# Reshaping a nanobody against LlaIC

The nanobody covers a patch of LlaIC, a protein from Bacilli, formed by two helical stretches and the loop between them. Here tryptophan and leucine lie among charged and polar side chains.

Target sequence: MGFSYERLWELTLKRRINKTSLRDMAGITNSTLSRLSKDETVSMEALARLCEALQCQLEEIIEYKLENKDRVE

Starting nanobody: QVQLQESGGGLVQAGGSLRLSCAASGSTSLIDMMGWYRQAPGKQRELVAVISDDHTYLADSVKGRFTISRDNAKNTVYLQMDSLRPEDTAVYYCNAQVALLIPEDYWGQGTQVTVSS

Modelled complex:
């Protein structure tokens, strides 16, 4: 159960944007980037910066999984 | 300067499988992501799959049928193609993006995949 940024990473790979470029485009910190990679919480400000940098809506970045125990595959 | 060598293409019947390999050489420590594109005759080159250390992307047309994986010890990326269809027929190109201030792309020569009905 919890937040997932899988959509964010799929979107960046589809657009050929590496993590360093994403950080710089969105103006987020390495700490925020690390938290995103670990499916941890980030500020609403950071999410807004990601949306502006990627020109996308919030649902293309983050989802909340109510009953997610799968790490498979 | 990165060199990419594809292999594993060929002729296969619909429903069959192929595994493409792409070996990178040269300045490989700078490679950030690798992937596969394909181009059918008379069509634009389209993205099929991308892999970076922690994450993968697969185009909707191949999800559930193709898998991308990476062997970092060999600097090699694989595209496992299952349940192949005639519309998968194309030249498949390996691509590598080098993580510099301005990202640079390197391309393989391509390997033909032909799926007969």
């Amino acid at each position: 159960m919890g937040f997932s940024y899988e959509r964010l990473w799929e979107l960046t790979l589809k657009r050929r944007i590496n993590k360093t470029s994403l950080r710089d485009m969105a103006g987020i910190t390495n700490s925020t980037l690390s938290r995103l990679s670990k499916d941890e919480t980030v500020s609403m400000e950071a999410l807004a910066r990601l949306c502006e940098a990627l020109q996308c809506q919030l649902e293309e970045i983050i989802e909340y999984k109510l009953e997610n125990k799968d790490r498979v595959e | 300067q990165v060199q990419l060598q594809e292999s594993g293409g060929g002729l296969v019947q619909a429903g069959g499988s192929l595994r493409l390999s792409c070996a990178a050489s040269g300045s490989t420590s700078l490679i950030d992501m690798m992937g596969w594109y394909r181009q059918a005759p008379g069509k634009q080159r389209e993205l099929v799959a991308v892999i970076s250390d922690d994450h993968t992307y697969l185009a909707d047309s191949v999800k559930g049928r193709f898998t991308i994986s990476r062997d970092n010890a060999k600097n090699t990326v694989y595209l496992q193609m299952d349940s192949l269809r005639p519309e998968d027929t194309a030249v498949y190109y390996c691509n590598a993006q080098v993580a510099l201030l301005i990202p640079e792309d390197y391309w393989g020569q391509g390997t033909q995949v032909t799926v007969s009905s």

All structures and all gains or losses in binding described here come from computation, with nothing measured. Residues are numbered sequentially along each chain, without an antibody numbering scheme. Each candidate is made from, and compared with, the parent sequence, meaning the best design so far.

## M33D/Q97S

What happens when CDR1 takes an aspartate and CDR3 a serine?

Prediction: The pair gives a predicted loss. Asp33 forms a salt bridge with target Arg16 but gives up methionine's packing against Leu13, Arg16 and Asn18. Ser97 lacks glutamine's hydrogen bond to the Arg16 backbone. Binder Val50 gains contact with that arginine, while binder Asp105 loses its salt bridge to it. The new contacts apparently cannot replace the old.

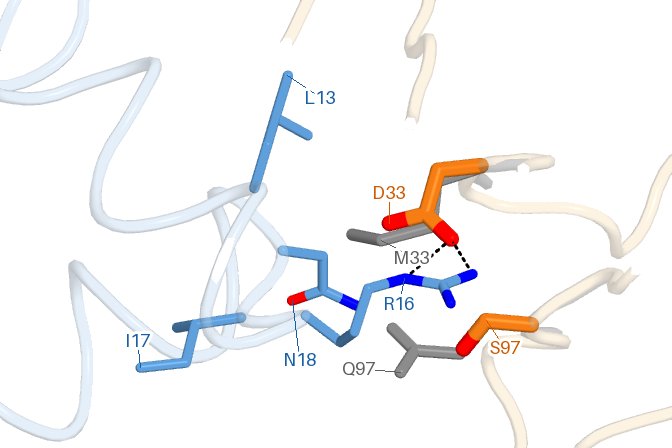
M33D/Q97S beside target Leu13, Arg16, Ile17 and Asn18, with old side chains gray, new ones orange and target residues blue. These views use one predicted model apiece and draw its polar contacts as dashes; the text follows the consensus of the predictions, so the two can differ.

## Y57G

How does glycine fare in place of this CDR2 tyrosine?

Prediction: A large loss is predicted. Tyr57 rests against target Lys14, and without it the nanobody has no reliable placement. The ring probably covers the hydrocarbon part of the lysine, which glycine cannot do.

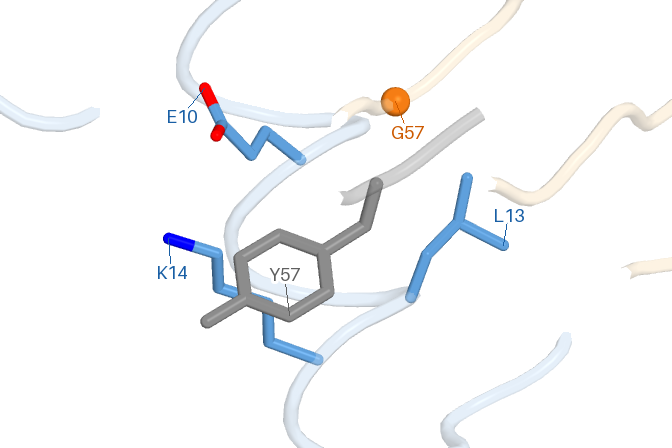
Y57G with target Glu10, Leu13 and Lys14.

## T56P

What does proline do at the neighboring CDR2 position?

Prediction: It brings a large predicted loss. Threonine and proline both only graze target Glu10 and Leu13. Binder Leu47 loses contact with target Lys14, although binder Met33 gains contact with Ile17 and binder Asp53 pairs with Lys19. These contacts do not explain the size of the loss; proline may strain the backbone.

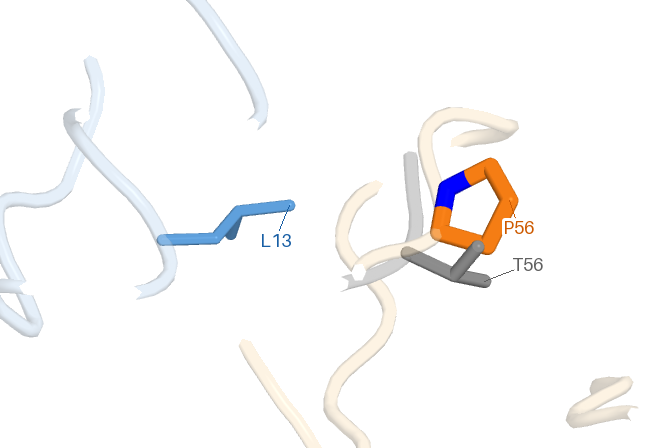
T56P next to target Leu13.

## Y57I

How does isoleucine compare with the binder's Tyr57?

Prediction: The predicted loss is large. The ring that lies against target Lys14 is gone, and the complex becomes uncertain. Hydrophobic character alone seems insufficient, perhaps because a branched side chain lacks tyrosine's reach and flat face.

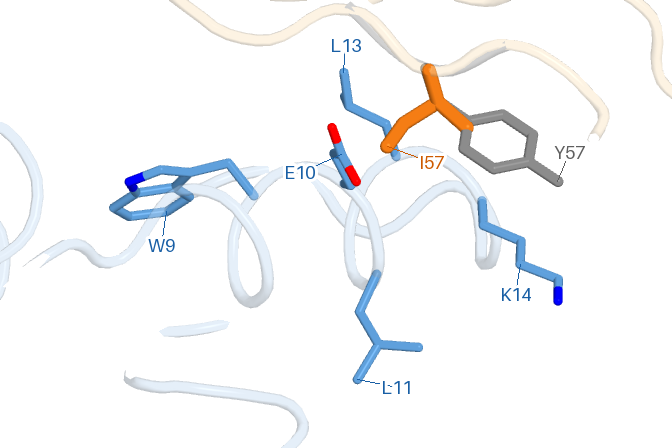
Y57I laid onto the parent's pose, near target Trp9, Glu10, Leu13 and Lys14.

## D54L/N95L

What follows from placing leucines in CDR2 and CDR3?

Prediction: Together they cause a large predicted loss. Binder Asp54 has no stable contact in this parent, whereas Asn95 hydrogen-bonds to target Arg16. Leucine cannot make that bond, which may be why no clear binding arrangement emerges, but the two changes are not tested separately.

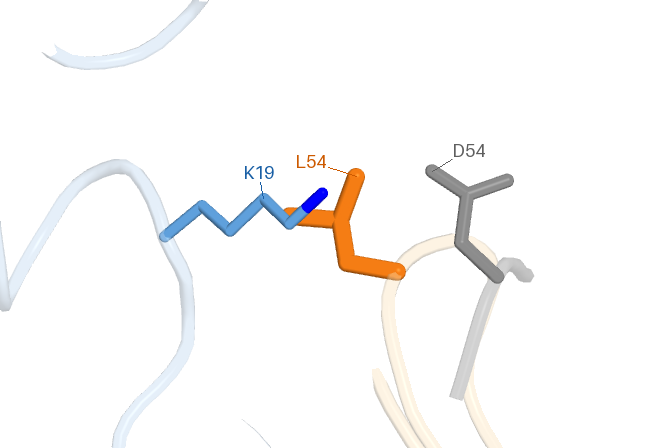
D54L superimposed on the parent's pose, with target Lys19.

## Y57R

What if the binder's Tyr57 becomes arginine?

Prediction: The outcome is a large predicted loss. Tyrosine's contact with target Lys14 gives way to an unresolved interface. Arginine has length but no aromatic ring, and its positive charge may sit poorly beside the lysine.

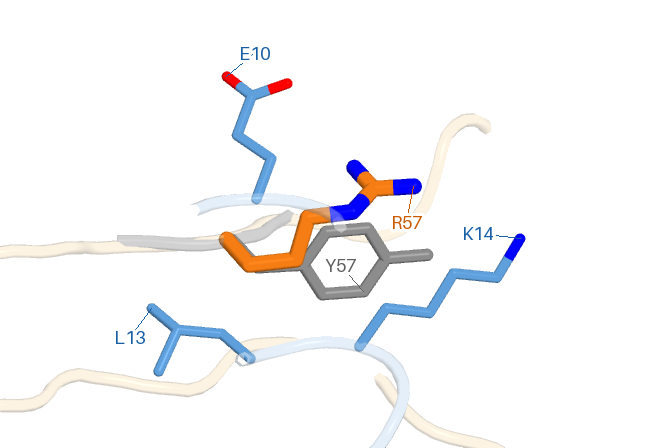
Y57R overlaid on the parent's pose, with target Glu10, Leu13 and Lys14.

## S52D

What comes of exchanging a CDR2 serine for aspartate?

Prediction: This is a predicted gain. Ser52 only brushes target Leu13, while Asp52 settles against it and forms a salt bridge with target Lys19. A carboxylate appears well placed to complement this positive part of the surface. The candidate becomes the parent sequence.

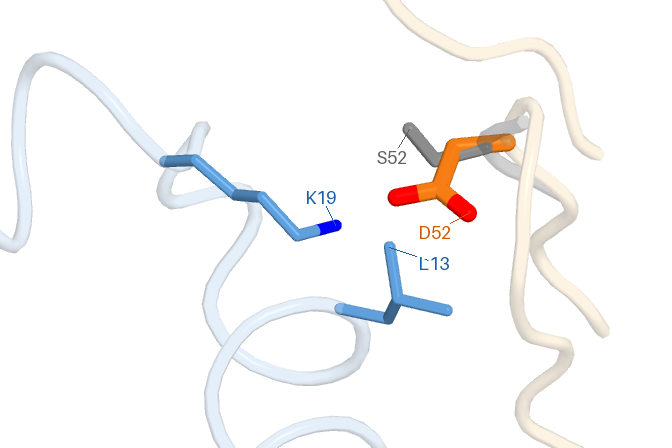
S52D with target Leu13 and Lys19.

## P103I

Does it matter if a CDR3 proline becomes isoleucine?

Prediction: Predicted binding is essentially unchanged. Pro103 has no consistent contact, and Ile103 merely skims target Asn18 and Ser21, polar residues that probably offer it little hydrophobic surface. The change is not kept.

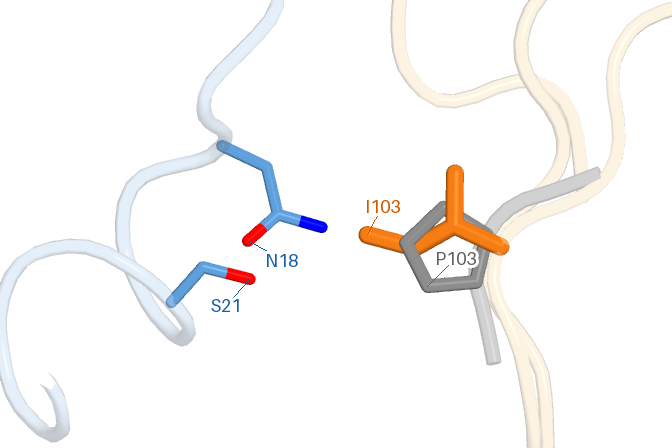
P103I near target Asn18 and Ser21.

## D54W

How does tryptophan fare at position 54 of CDR2?

Prediction: A loss is predicted. In the parent carrying S52D, binder Asp54 also forms a salt bridge with target Lys19. Tryptophan makes only glancing contact with that lysine, so its bulk seems a poor exchange for the charge.

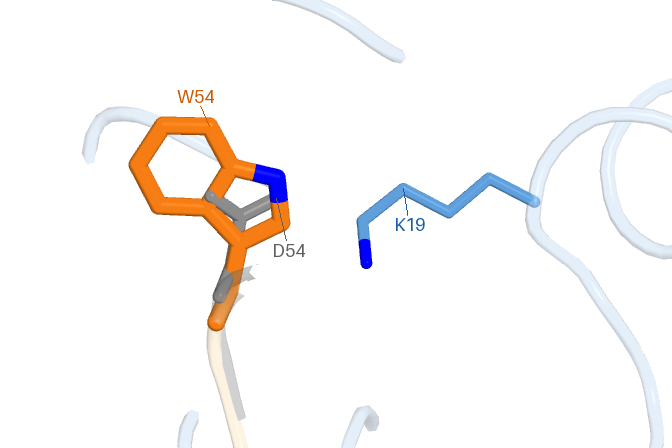
D54W beside target Lys19.

## Y57D

What does an acidic side chain do in place of binder Tyr57?

Prediction: It produces a large predicted loss. The tyrosine now lies against both Leu13 and Lys14 of the target, and the aspartate candidate cannot be placed reliably. A possible attraction to lysine apparently does not make up for the ring's surface.

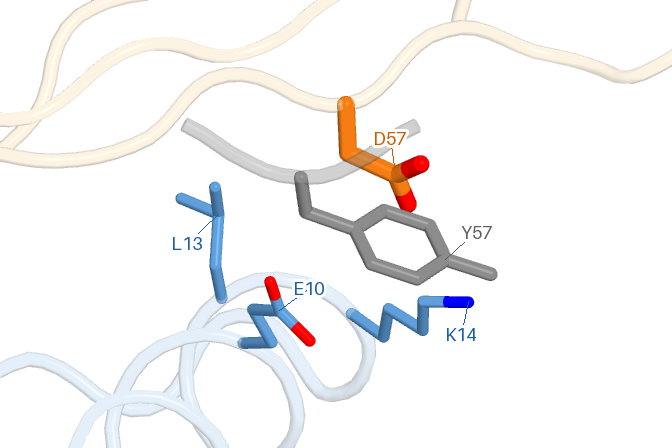
Y57D with target Glu10, Leu13 and Lys14.

## M33R/A96V

What results from arginine in CDR1 together with valine in CDR3?

Prediction: The candidate shows a large predicted loss. In the parent, Met33 fits against target Leu13, Arg16 and Asn18, and Ala96 hardly reaches Arg16. With both changed, the docking is uncertain. Repulsion between arginines is plausible, as is crowding by valine, and neither is isolated.

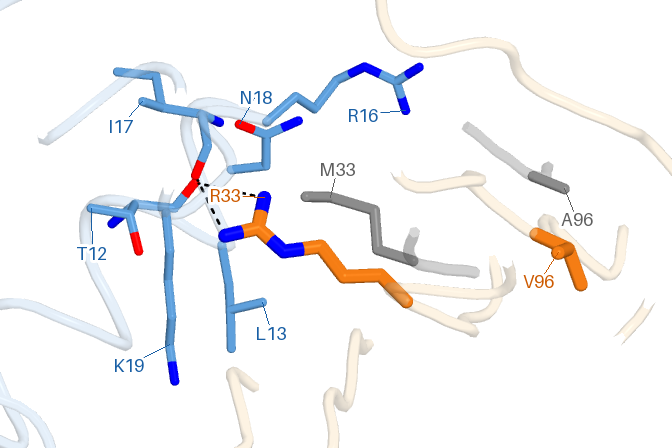
M33R/A96V among target residues including Leu13, Arg16 and Asn18.

## Y57N/D105Q

What if amides replace a CDR2 tyrosine and a CDR3 aspartate?

Prediction: A large predicted loss follows. The changes remove the ring contacting target Leu13 and Lys14 and the charge paired with target Arg16, leaving no well-defined complex. The other Tyr57 replacements suggest that losing the ring could be enough.

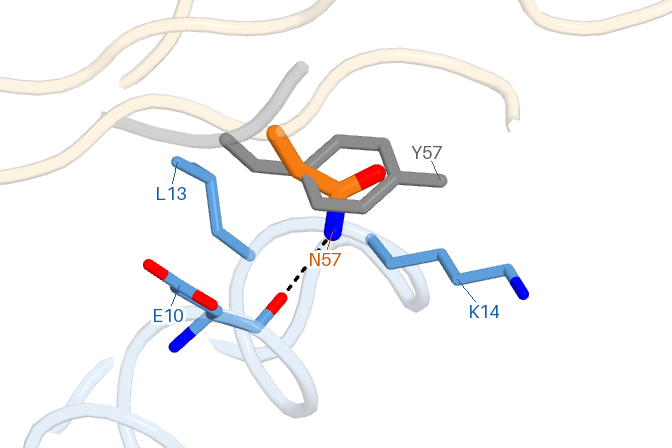
Y57N beside target Glu10, Leu13 and Lys14.

## M33Q

How does glutamine compare with methionine in CDR1?

Prediction: Glutamine delivers a predicted gain. It preserves packing against target Leu13 and Arg16 and adds hydrogen bonds to Arg16 and the backbone of Ile17. Similar length with a polar tip seems to suit this spot. Binder Val50 also comes against Arg16, while binder Asp32 loses contact with Asn18 and binder Asp105 loses its salt bridge to Arg16. M33Q joins S52D in the parent sequence.

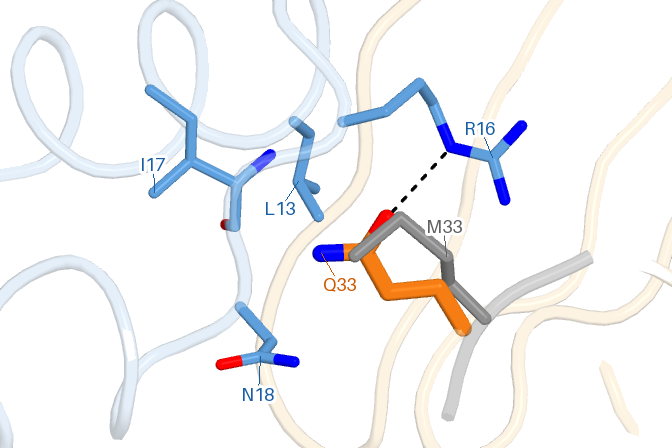
M33Q with target Leu13, Arg16, Ile17 and Asn18.

## D52S/N95G

What happens when binder position 52 returns to serine and Asn95 becomes glycine?

Prediction: The combination incurs a large predicted loss. It removes the aspartate that engages target Leu13 and Lys19 and the amide that bonds to target Arg16, and no dependable placement remains. The starting design has a defined interface with Ser52, so losing Asn95 probably contributes.

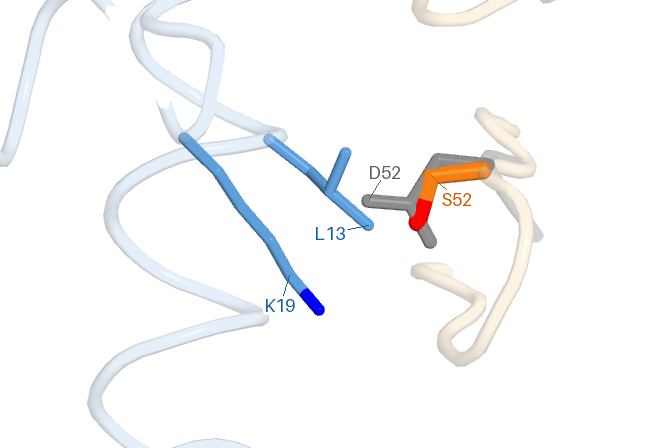
D52S near target Leu13 and Lys19.

## L101Y

What is the effect of tyrosine in place of this CDR3 leucine?

Prediction: Predicted binding stays about level. Neither side chain makes lasting contact with the target, which probably explains the indifference. The parent sequence keeps Leu101.

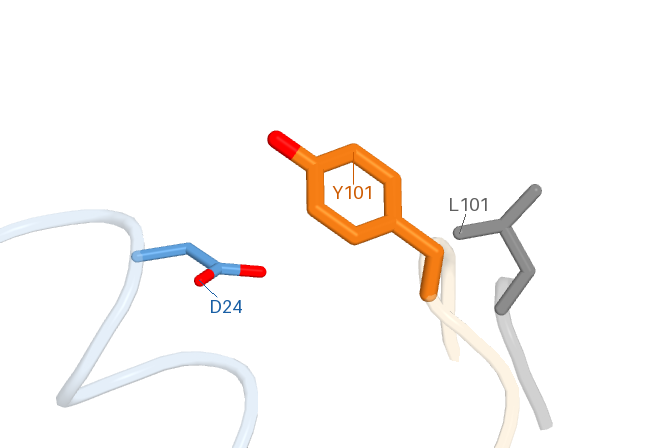
L101Y with target Asp24.

## D52N

How does asparagine compare with the binder's Asp52?

Prediction: The swap means a large predicted loss. Aspartate contacts target Leu13 and pairs with Lys19, whereas its similarly sized, neutral counterpart leaves the binding position unsettled. This points to the charge, though charge alone cannot explain everything, since the starting design docks with a neutral serine here.

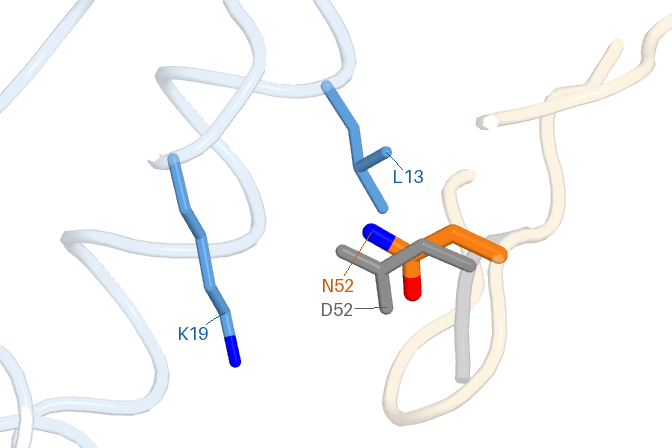
D52N beside target Leu13 and Lys19.

## D52N/T56N

What if CDR2 takes asparagine at both positions?

Prediction: The predicted loss is again large. The charge facing target Lys19 disappears, along with a threonine that lightly touches Glu10 and Leu13, and the complex is poorly defined. D52N does comparable harm alone, so the effect of T56N is unclear.

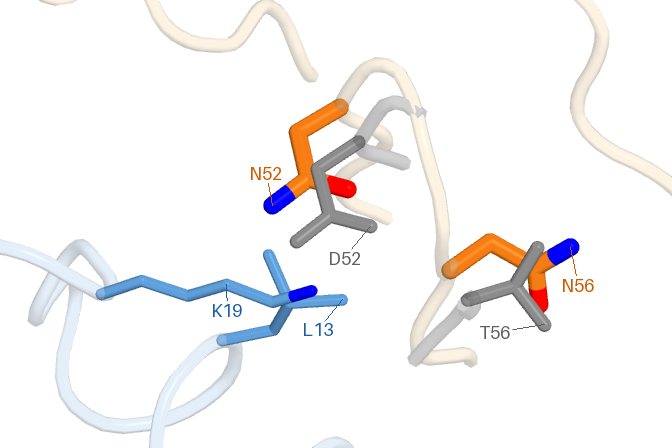
D52N/T56N with target Leu13 and Lys19.

## A99G/D105N

What do glycine and asparagine do together in CDR3?

Prediction: They yield a predicted gain. Before and after, binder position 99 only grazes target Asn18, and position 105 only grazes Arg16. The new contact is next door, a backbone hydrogen bond from binder Leu100 to target Asn18. Glycine may let the loop adjust, but neither change can be credited alone. Both are carried forward.

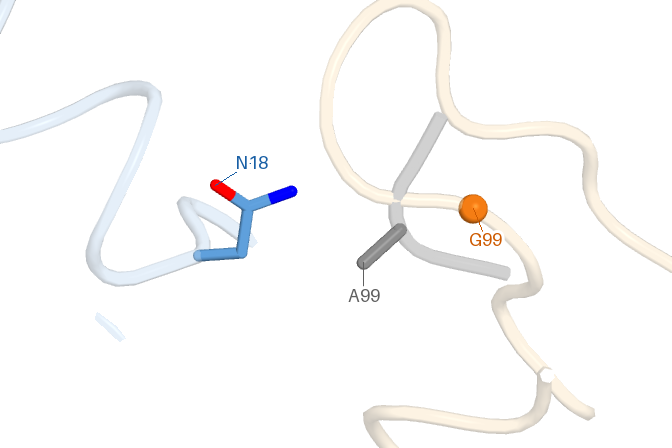
A99G next to target Asn18.

## M33Q/S52D/A99G/D105N

The best design combines these four changes. It shows a large predicted gain over the starting nanobody, and its interface is modelled with confidence.

Final nanobody: QVQLQESGGGLVQAGGSLRLSCAASGSTSLIDQMGWYRQAPGKQRELVAVIDDDHTYLADSVKGRFTISRDNAKNTVYLQMDSLRPEDTAVYYCNAQVGLLIPENYWGQGTQVTVSS

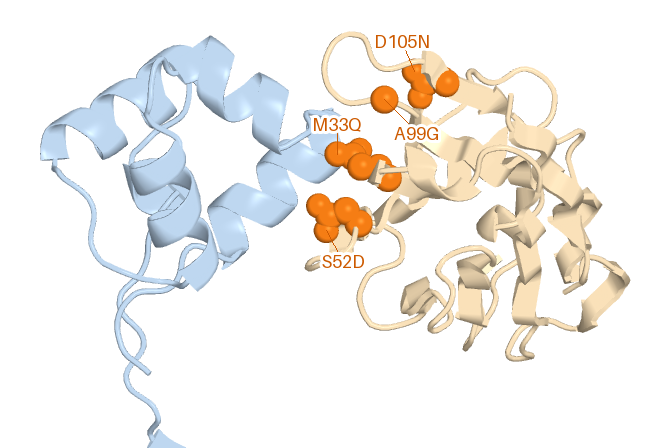
The final complex, with LlaIC pale blue, the nanobody pale orange and side chains that differ from the start as orange spheres.

## What does LlaIC want from a binder?

The predictions favor neutral hydrogen-bonding partners around target Arg16. Binder Gln33, Asn95 and framework Tyr37 bond to it, and Gln97 holds its backbone. Position 33 does best with a long, uncharged side chain that also reaches target Leu13 and bonds to the Ile17 backbone.

Along the first helical stretch, they favor close packing: binder His55 against Trp9, Val50 against Leu13, Leu47 against Lys14, and the ring of Tyr57 across Leu13 and Lys14. Target Lys19 is best met by negative charge, supplied by binder Asp52 and Asp54. In CDR3, Leu100 adds a backbone bond to target Asn18 and leans on Thr20.

The predictions argue against replacing Tyr57, removing the acid at 52 or 54, or putting proline at 56. Charged residues at 33 and replacements of Asn95 or Gln97 also look unfavorable, though that evidence comes only from paired changes. The larger side chains tried at binder positions 101 and 103 bring no predicted benefit.